Side-chain changes in a nanobody against an Escherichia coli glycosyltransferase

The target was a glycosyltransferase from Escherichia coli: FKNNPSELTIFYPAVPRVFKNYELIISAARKLKEQSNIKFLLTISGTENAYAKYIISLAEGLDNVHFLGYLDKEKINHCYNISDIVCFPSRLETWGLPLSEAKERGKWVLASDFPFTRETLGSYEKKAFFDSNNDDMLVKLIIDFKKGNLKKDISDANFIYRNENVLVGFDELVNFITEEH

The starting nanobody, numbered sequentially rather than by an antibody scheme, was: QVQLQESGGGLVQAGGSLRLSCATSTHTFSSATMAWFRQAPGKEREFVAVLSGIFGTTDYANSVKNRFTISRDNAKNTVYLQMNSLKPEDTAVYYCAATTFAGLPRSEEEYDNWGQGTQVTVSS

Predicted starting complex, target first:
Amino acid sequence: FKNNPSELTIFYPAVPRVFKNYELIISAARKLKEQSNIKFLLTISGTENAYAKYIISLAEGLDNVHFLGYLDKEKINHCYNISDIVCFPSRLETWGLPLSEAKERGKWVLASDFPFTRETLGSYEKKAFFDSNNDDMLVKLIIDFKKGNLKKDISDANFIYRNENVLVGFDELVNFITEEH
Amino acid sequence: QVQLQESGGGLVQAGGSLRLSCATSTHTFSSATMAWFRQAPGKEREFVAVLSGIFGTTDYANSVKNRFTISRDNAKNTVYLQMNSLKPEDTAVYYCAATTFAGLPRSEEEYDNWGQGTQVTVSS
């Protein structure tokens, strides 16, 4: 279900904890506020804890960020269905359930670049990674997606330092470490 | 900010019908929670109806339930209030309001964007 074909909807379903890094999404949304057809759906209300209240205060004046609060399974399914991108800026998880659900639904995923996010996404092709501290990088990925410039990623498990500053998977890390260096 | 413009007010006889429109200036209209409030002369502004943009759910003040219907047309970025079986006590300035918070808030303090209002007068 999509009300306007040019609309871009970004969804992040997570309970508000500090390591969930909602700050990055708010910062990106503020930089994108002049893009009238980009919106963010977040599962916080501001009453859950002090962190949630802080995130609401950071979002003051933004009309492109929607605060949904707690969503039951039916409402979560609805949000996945209407979203174009699942954004996952989390810095720490034991397993990224939103990542797994996004994969099952064939959604594009923009995720923070950590071993756990790469492992969860694995060979899934509709993915791109950003530095968890770099809102400009997230903004660029969103704009690239909107322009149709974001290519499927087939290299995650097989990429070994194509550039000297990039290491992209656990298996690649193990091979790199075990090879003569 | 979302800019809201109400229209469709006017004079109508008791028992009649009227449809108010609230056009929005933003492409994020489909996600906003939209409400109608009204204010009669000398009275406080009161809740009339609310629609969740994301979930499509609605709520109504008891005084208008089963007579008024809030709806939306996403292609036109417009929210409507269909008012049937109008009564003289429905005479008021009707305001459209919006918030980016989900739920179905009934308090005017929950809404951060407001239109200028449109007058509805129901003659006996």

Every structure and binding outcome here was predicted from a modelled interface, and none was measured.

1. The starting nanobody served as the first template, the best design so far. T28S shortened a CDR1 threonine that grazed the target's Glu7, Ser36, Ile38, Asp63 and His66. The change was predicted to be tolerated, with no gain, and was not kept. Serine brushed only Asp63 and His66, suggesting that the threonine's methyl group contributed little.

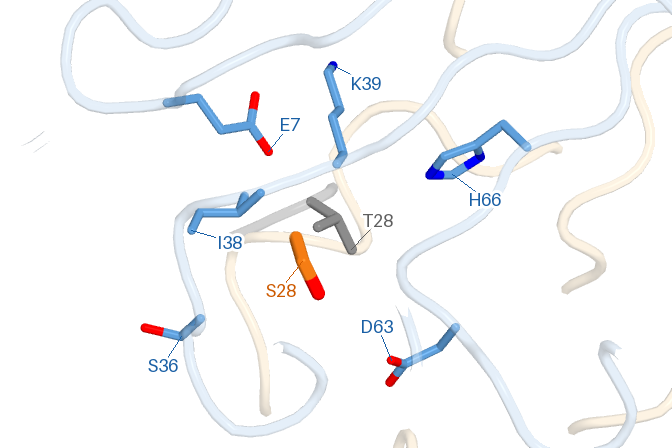
T28S, with the old side chain gray, the new one orange, and target residues including Glu7, Asp63 and His66 blue. Only one of the repeated predictions is pictured each time, with dashes for its possible hydrogen bonds; only those that persist from model to model count as bonds in the text.

2. H27M replaced a CDR1 histidine that rested against the target's Ser36. The predicted effect was neutral, and the template stood. Methionine lay against target Asn37 instead, while binder Val2 met target Asp63 and binder Thr28 formed a backbone hydrogen bond with Ser36. The new contacts apparently only made up for the old.

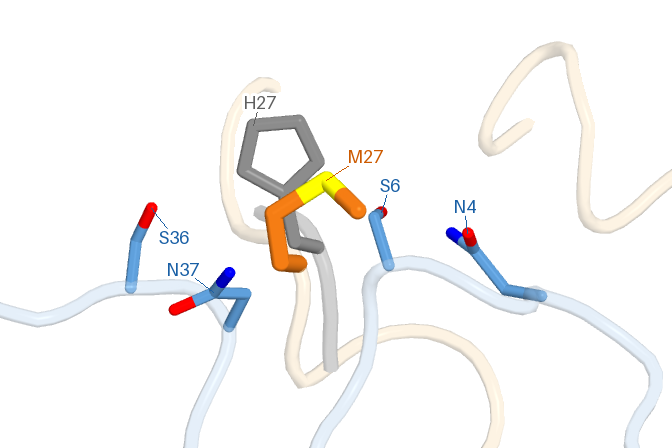
H27M beside target residues Asn4, Ser6, Ser36 and Asn37.

3. In CDR3, T100Q lengthened a threonine that leaned on the target's Asp63 and His66 and paired backbone to backbone with its Phe67. Predicted binding was about the same, so threonine stayed. Glutamine preserved those contacts and hydrogen-bonded to the backbone of target Val65, a gain perhaps offset by the cost of ordering a flexible side chain.

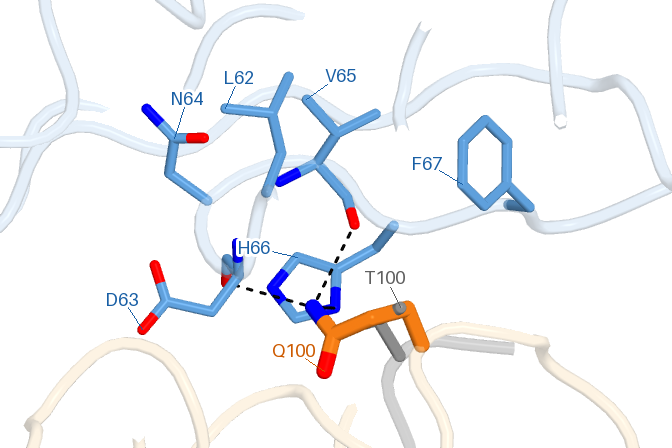
T100Q with the target stretch from Leu62 to Phe67.

4. T100W put tryptophan in place of the same threonine, next to target Asp63, His66 and Phe67. This design was far less likely to bind, by the model, and was dropped. The nanobody could not be placed reliably on the target. A large, rigid ring may have been hard to fit beside the backbone pairing.

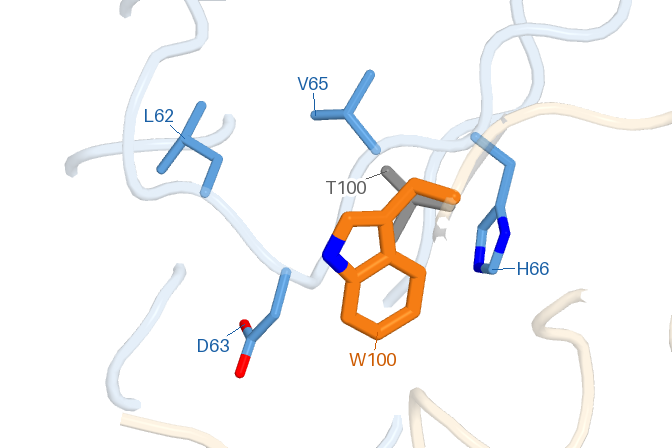
T100W near target residues Leu62, Asp63, Val65 and His66.

5. H27Y exchanged the CDR1 histidine lying on target Ser36 for a larger aromatic residue. It was expected to leave affinity essentially unchanged and was not adopted. Tyrosine covered both Ser36 and Asn37, and binder Thr100 gained a hydrogen bond to the backbone of target Val65. With histidine, methionine and tyrosine faring alike, position 27 seemed permissive.

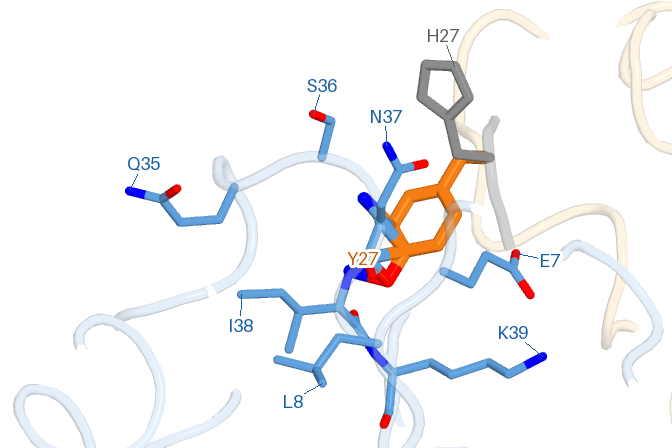
H27Y with target Glu7 and the stretch from Gln35 to Lys39.

6. I54Y altered a CDR2 isoleucine whose backbone hydrogen-bonded to His78, on a target helix. The predicted effect was strongly negative, and the template kept isoleucine. No dependable binding geometry emerged. Tyrosine has the same backbone groups, so the likelier problem was fitting its long ring while holding the loop close to the helix.

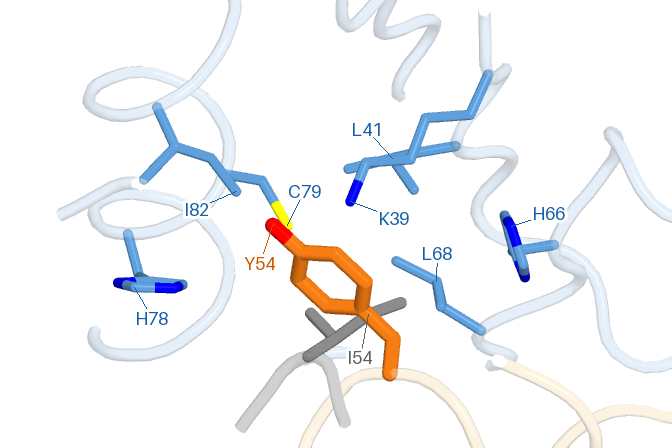
I54Y among target residues including Leu41, His66, Leu68 and His78.

7. The next design combined S31T in CDR1 with F101D in CDR3. Ser31 had hydrogen-bonded to target Lys39 and touched His66, while Phe101 lay against target Ile56 and Phe67. The pair was predicted to be severely damaging and was discarded. The model found no convincing complex. Putting a charge on a hydrophobic patch was a plausible cause, although neither change was tested alone.

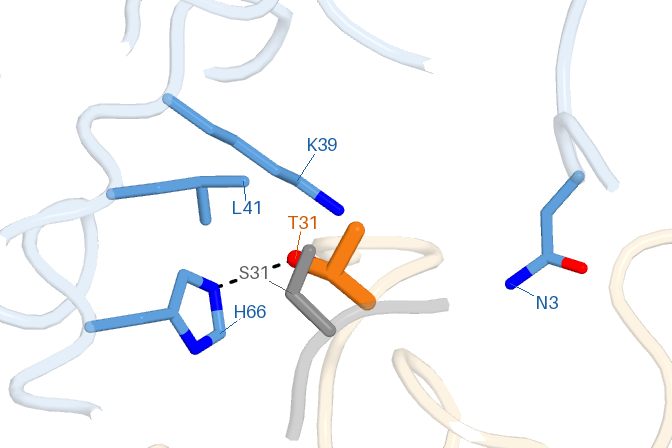
S31T beside target residues Asn3, Lys39, Leu41 and His66.

8. S31G removed the serine side chain that met target Lys39 and His66, and F55T replaced a CDR2 phenylalanine nestled among target Leu71, Lys75, His78 and Cys79. The design was predicted to bind much more weakly, leaving the template as it was. Its position on the target was uncertain. Threonine probably could not cover the ring's surface, and glycine may also have loosened CDR1.

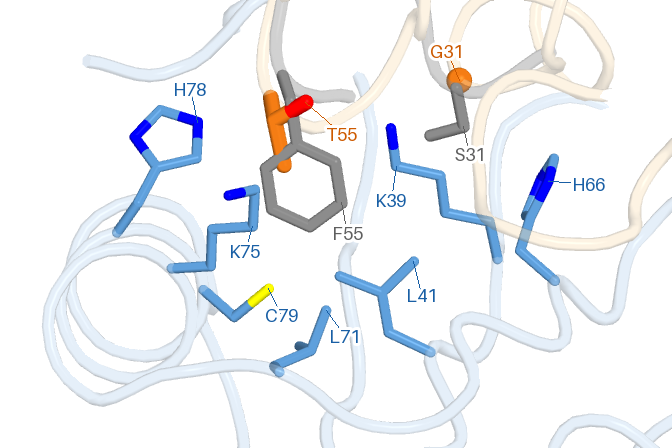
F55T and S31G with target residues including Lys39, His66, Leu71 and His78.

9. S31I and A102I introduced two isoleucines. Ser31 had bonded to target Lys39, and Ala102 in CDR3 had touched target Leu68 while pairing with the backbone of Phe67. Together they were expected to reduce affinity sharply, and neither was retained. No reliable arrangement was found. Branched side chains might have crowded either site, and isoleucine could not supply serine's hydrogen bond.

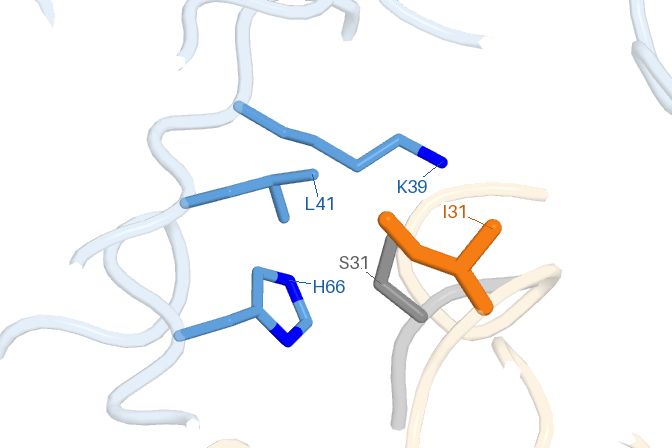
S31I next to target residues Lys39, Leu41 and His66.

10. T100R brought a positive charge to the CDR3 position resting on target Asp63 and His66. It was predicted to be tolerated but no better, so the template held. Arginine kept the backbone pairing with target Phe67 and hydrogen-bonded to the backbones of Ala59 and Leu62, but formed no salt bridge with Asp63. As with glutamine, extra hydrogen bonds seemed to buy little here.

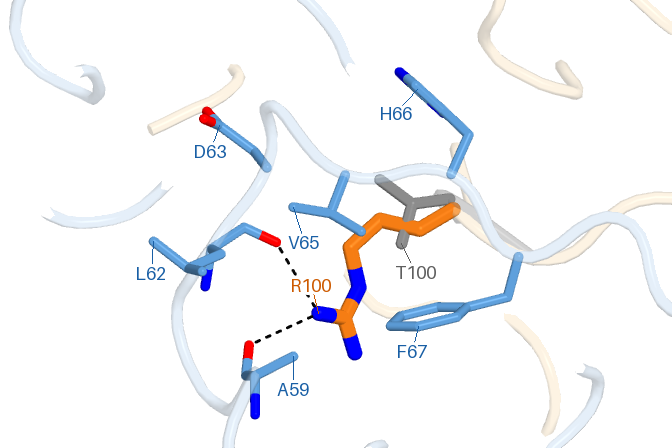
T100R with target residues including Ala59, Leu62, Asp63 and Phe67.

11. G103E gave a side chain to a CDR3 glycine that had no consistent contact with the target. The change was predicted to be advantageous, and this design became the template. Glutamate lightly touched target Ser45, Leu68, Gly69 and Tyr70, and binder Thr100 gained a hydrogen bond to the backbone of target Val65. Such light contacts hardly explained the gain, though replacing a flexible glycine may have steadied the loop.

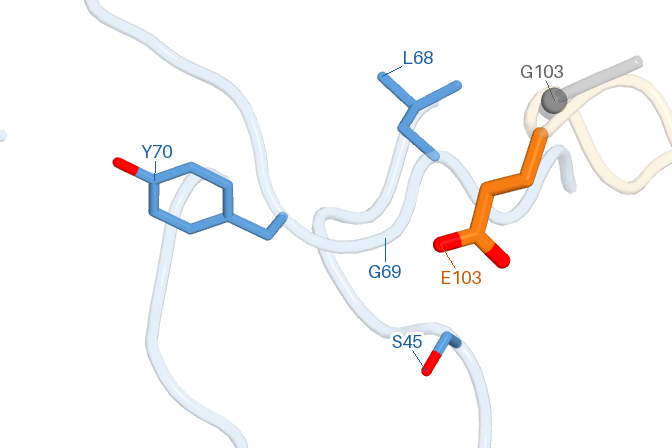
G103E beside target residues Ser45, Leu68, Gly69 and Tyr70.

12. On the template carrying Glu103, S31R was paired with G53A in CDR2. Ser31 had contacted target Lys39 and His66, and the Gly53 backbone had hydrogen-bonded to target Asn3. The design was predicted to bind more tightly, and both changes were carried forward. Arg31 formed a salt bridge with target Glu7 and a hydrogen bond with Thr9 while lying along Lys39 and His66. Ala53 had no lasting contact. Binder His27 gained a hydrogen bond to Glu7, and the backbones of binder His27 and Thr28 bonded to Lys39. Meanwhile, binder Ile54 lost contact with target Leu68, and Thr100 its bond to target Val65. Arginine's reach and charge offered a plausible explanation, but alanine's share could not be separated.

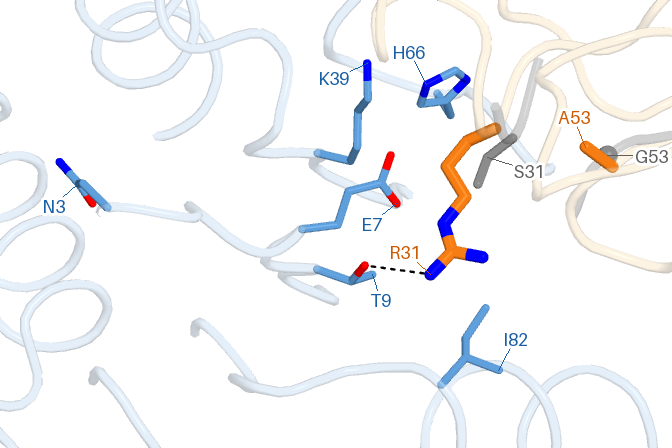
S31R and G53A with target residues including Asn3, Glu7, Thr9 and Lys39.

13. D112K reversed the charge of a CDR3 aspartate that made no regular contact with the target. The predicted effect was positive, and Lys112 joined the template. Lysine only skimmed target Glu60, while neighbouring binder Asn113 gained a hydrogen bond to target Asp63. A positive charge probably suited this acidic loop better than a negative one, even without a salt bridge.

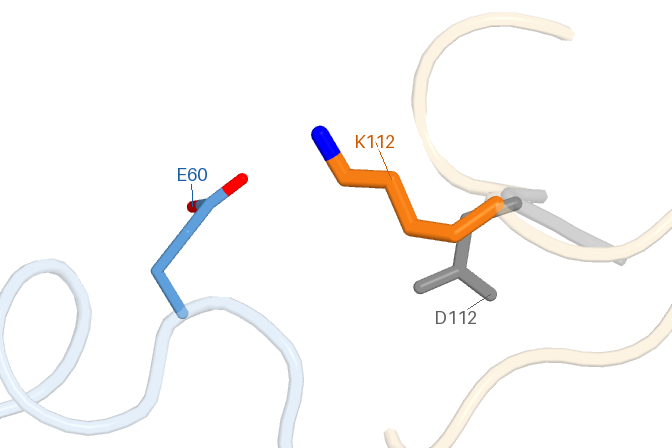
D112K and the target's Glu60.

14. T28S and T100W were tried together on the updated template. Thr28 had touched target Asp63 and bonded through its backbone to Lys39, while Thr100 sat against target Asp63, Val65 and His66. The design was less likely to bind, by the model, and was set aside. Ser28 hydrogen-bonded to Asp63, and Trp100 bonded to the backbone of target Leu62 while still pairing with Phe67, but binder Asn113 lost its bond to Asp63. The earlier single changes pointed to tryptophan as the likelier burden, although on a different template.

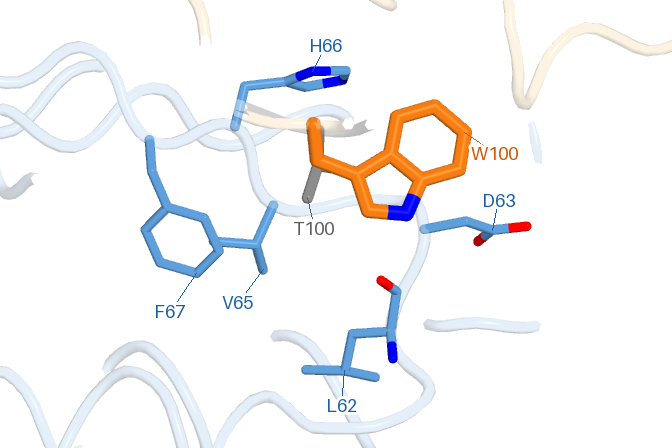
T100W among target residues Leu62, Asp63, Val65, His66 and Phe67.

15. F55T was combined with E103Y. In this template Phe55 contacted target Leu68, Leu71, Lys75, His78 and Cys79, and Glu103 rested on target Leu68 and Gly69. The changes were expected to reduce affinity greatly and were rejected. The model could not settle on a bound structure. Both designs containing F55T had fared this way, casting suspicion on the missing ring without clearing the tyrosine.

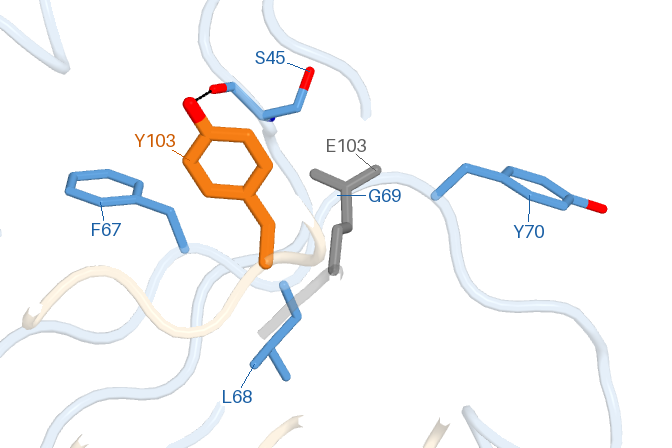
E103Y with target Ser45 and the stretch from Phe67 to Tyr70.

16. F55S, made alone, put a small polar residue where phenylalanine had spanned target Leu68, Leu71 and the helix bearing Lys75, His78 and Cys79. It was predicted to be highly damaging, so Phe55 remained. No trustworthy placement was obtained. This design isolated position 55 and suggested that its large hydrophobic ring anchored the interface.

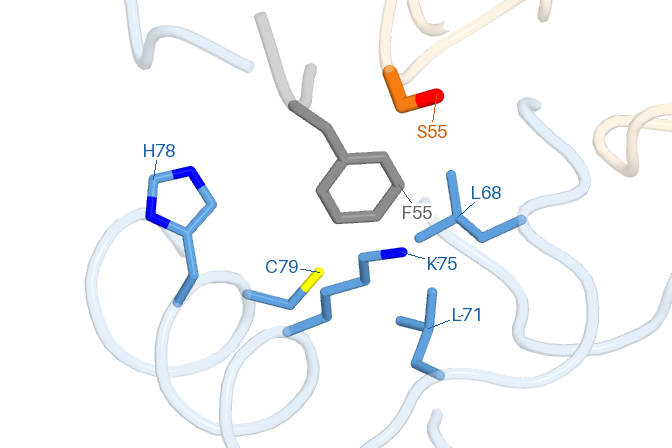
F55S amid target residues Leu68, Leu71, Lys75, His78 and Cys79.

17. E103I swapped the glutamate lying on target Leu68 and Gly69 for a branched hydrophobic residue. The nanobody was predicted to bind more weakly, and the template kept glutamate. Isoleucine made only glancing contact with Leu68. Glutamate's longer, flexible, polar side chain seemed to follow this target loop better.

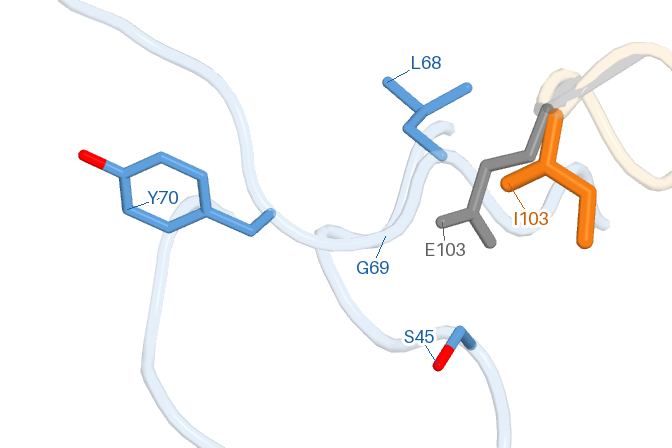
E103I near target residues Ser45, Leu68, Gly69 and Tyr70.

18. S30Y replaced a CDR1 serine that hydrogen-bonded to target Glu7, and T100I replaced the threonine against target Asp63, Val65 and His66. The predicted effect was strongly negative, and neither change was kept. Tyr30 still bonded to Glu7, and Ile100 retained the pairing with target Phe67. Binder Glu103 gained a hydrogen bond to target Ser45, while Asn113 lost its bond to target Asp63. These modest shifts did not explain so large a drop or show which change caused it.

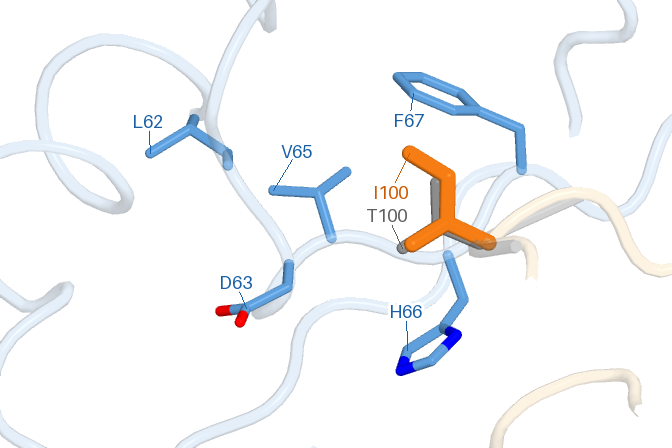
T100I beside target residues Leu62, Asp63, Val65, His66 and Phe67.

The best design overall was design 13, which carried S31R, G53A, G103E and D112K and was predicted to bind far more tightly than the starting nanobody: QVQLQESGGGLVQAGGSLRLSCATSTHTFSRATMAWFRQAPGKEREFVAVLSAIFGTTDYANSVKNRFTISRDNAKNTVYLQMNSLKPEDTAVYYCAATTFAELPRSEEEYKNWGQGTQVTVSS

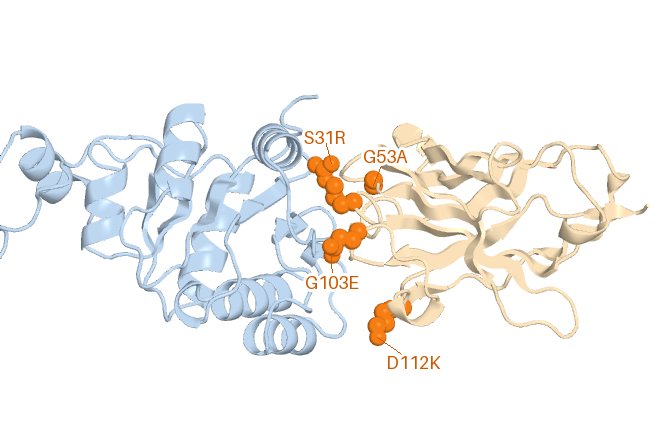
The whole final complex, with the target pale blue, the binder pale orange and the side chains that differ from the start as orange spheres.

The predictions favored a binder that kept its hydrophobic contacts and backbone pairing. The clearest need was a large nonpolar side chain at position 55, where phenylalanine lay against the target's Leu68, Leu71 and the helix around His78. Beside it, isoleucine suited position 54 far better than tyrosine. In CDR3, Thr100 and Ala102 paired with the backbone of target Phe67, while Phe101 covered target Ile56 and Phe67. An aromatic residue at 101 and a small one at 102 looked safest, though each was changed only alongside position 31.

Around this core, the predictions favored well-placed charges: glutamate at 103 against target Leu68 and Gly69, lysine at 112 near target Glu60, and arginine at 31 reaching target Glu7 and Thr9, introduced together with Ala53. They disfavored small polar residues at 55, tyrosine at 54, tryptophan at 100, isoleucine at 103, and S30Y combined with T100I. Methionine or tyrosine at 27, serine at 28, and glutamine or arginine at 100 were tolerated on the starting template, but even where they added contacts, they did not raise predicted affinity.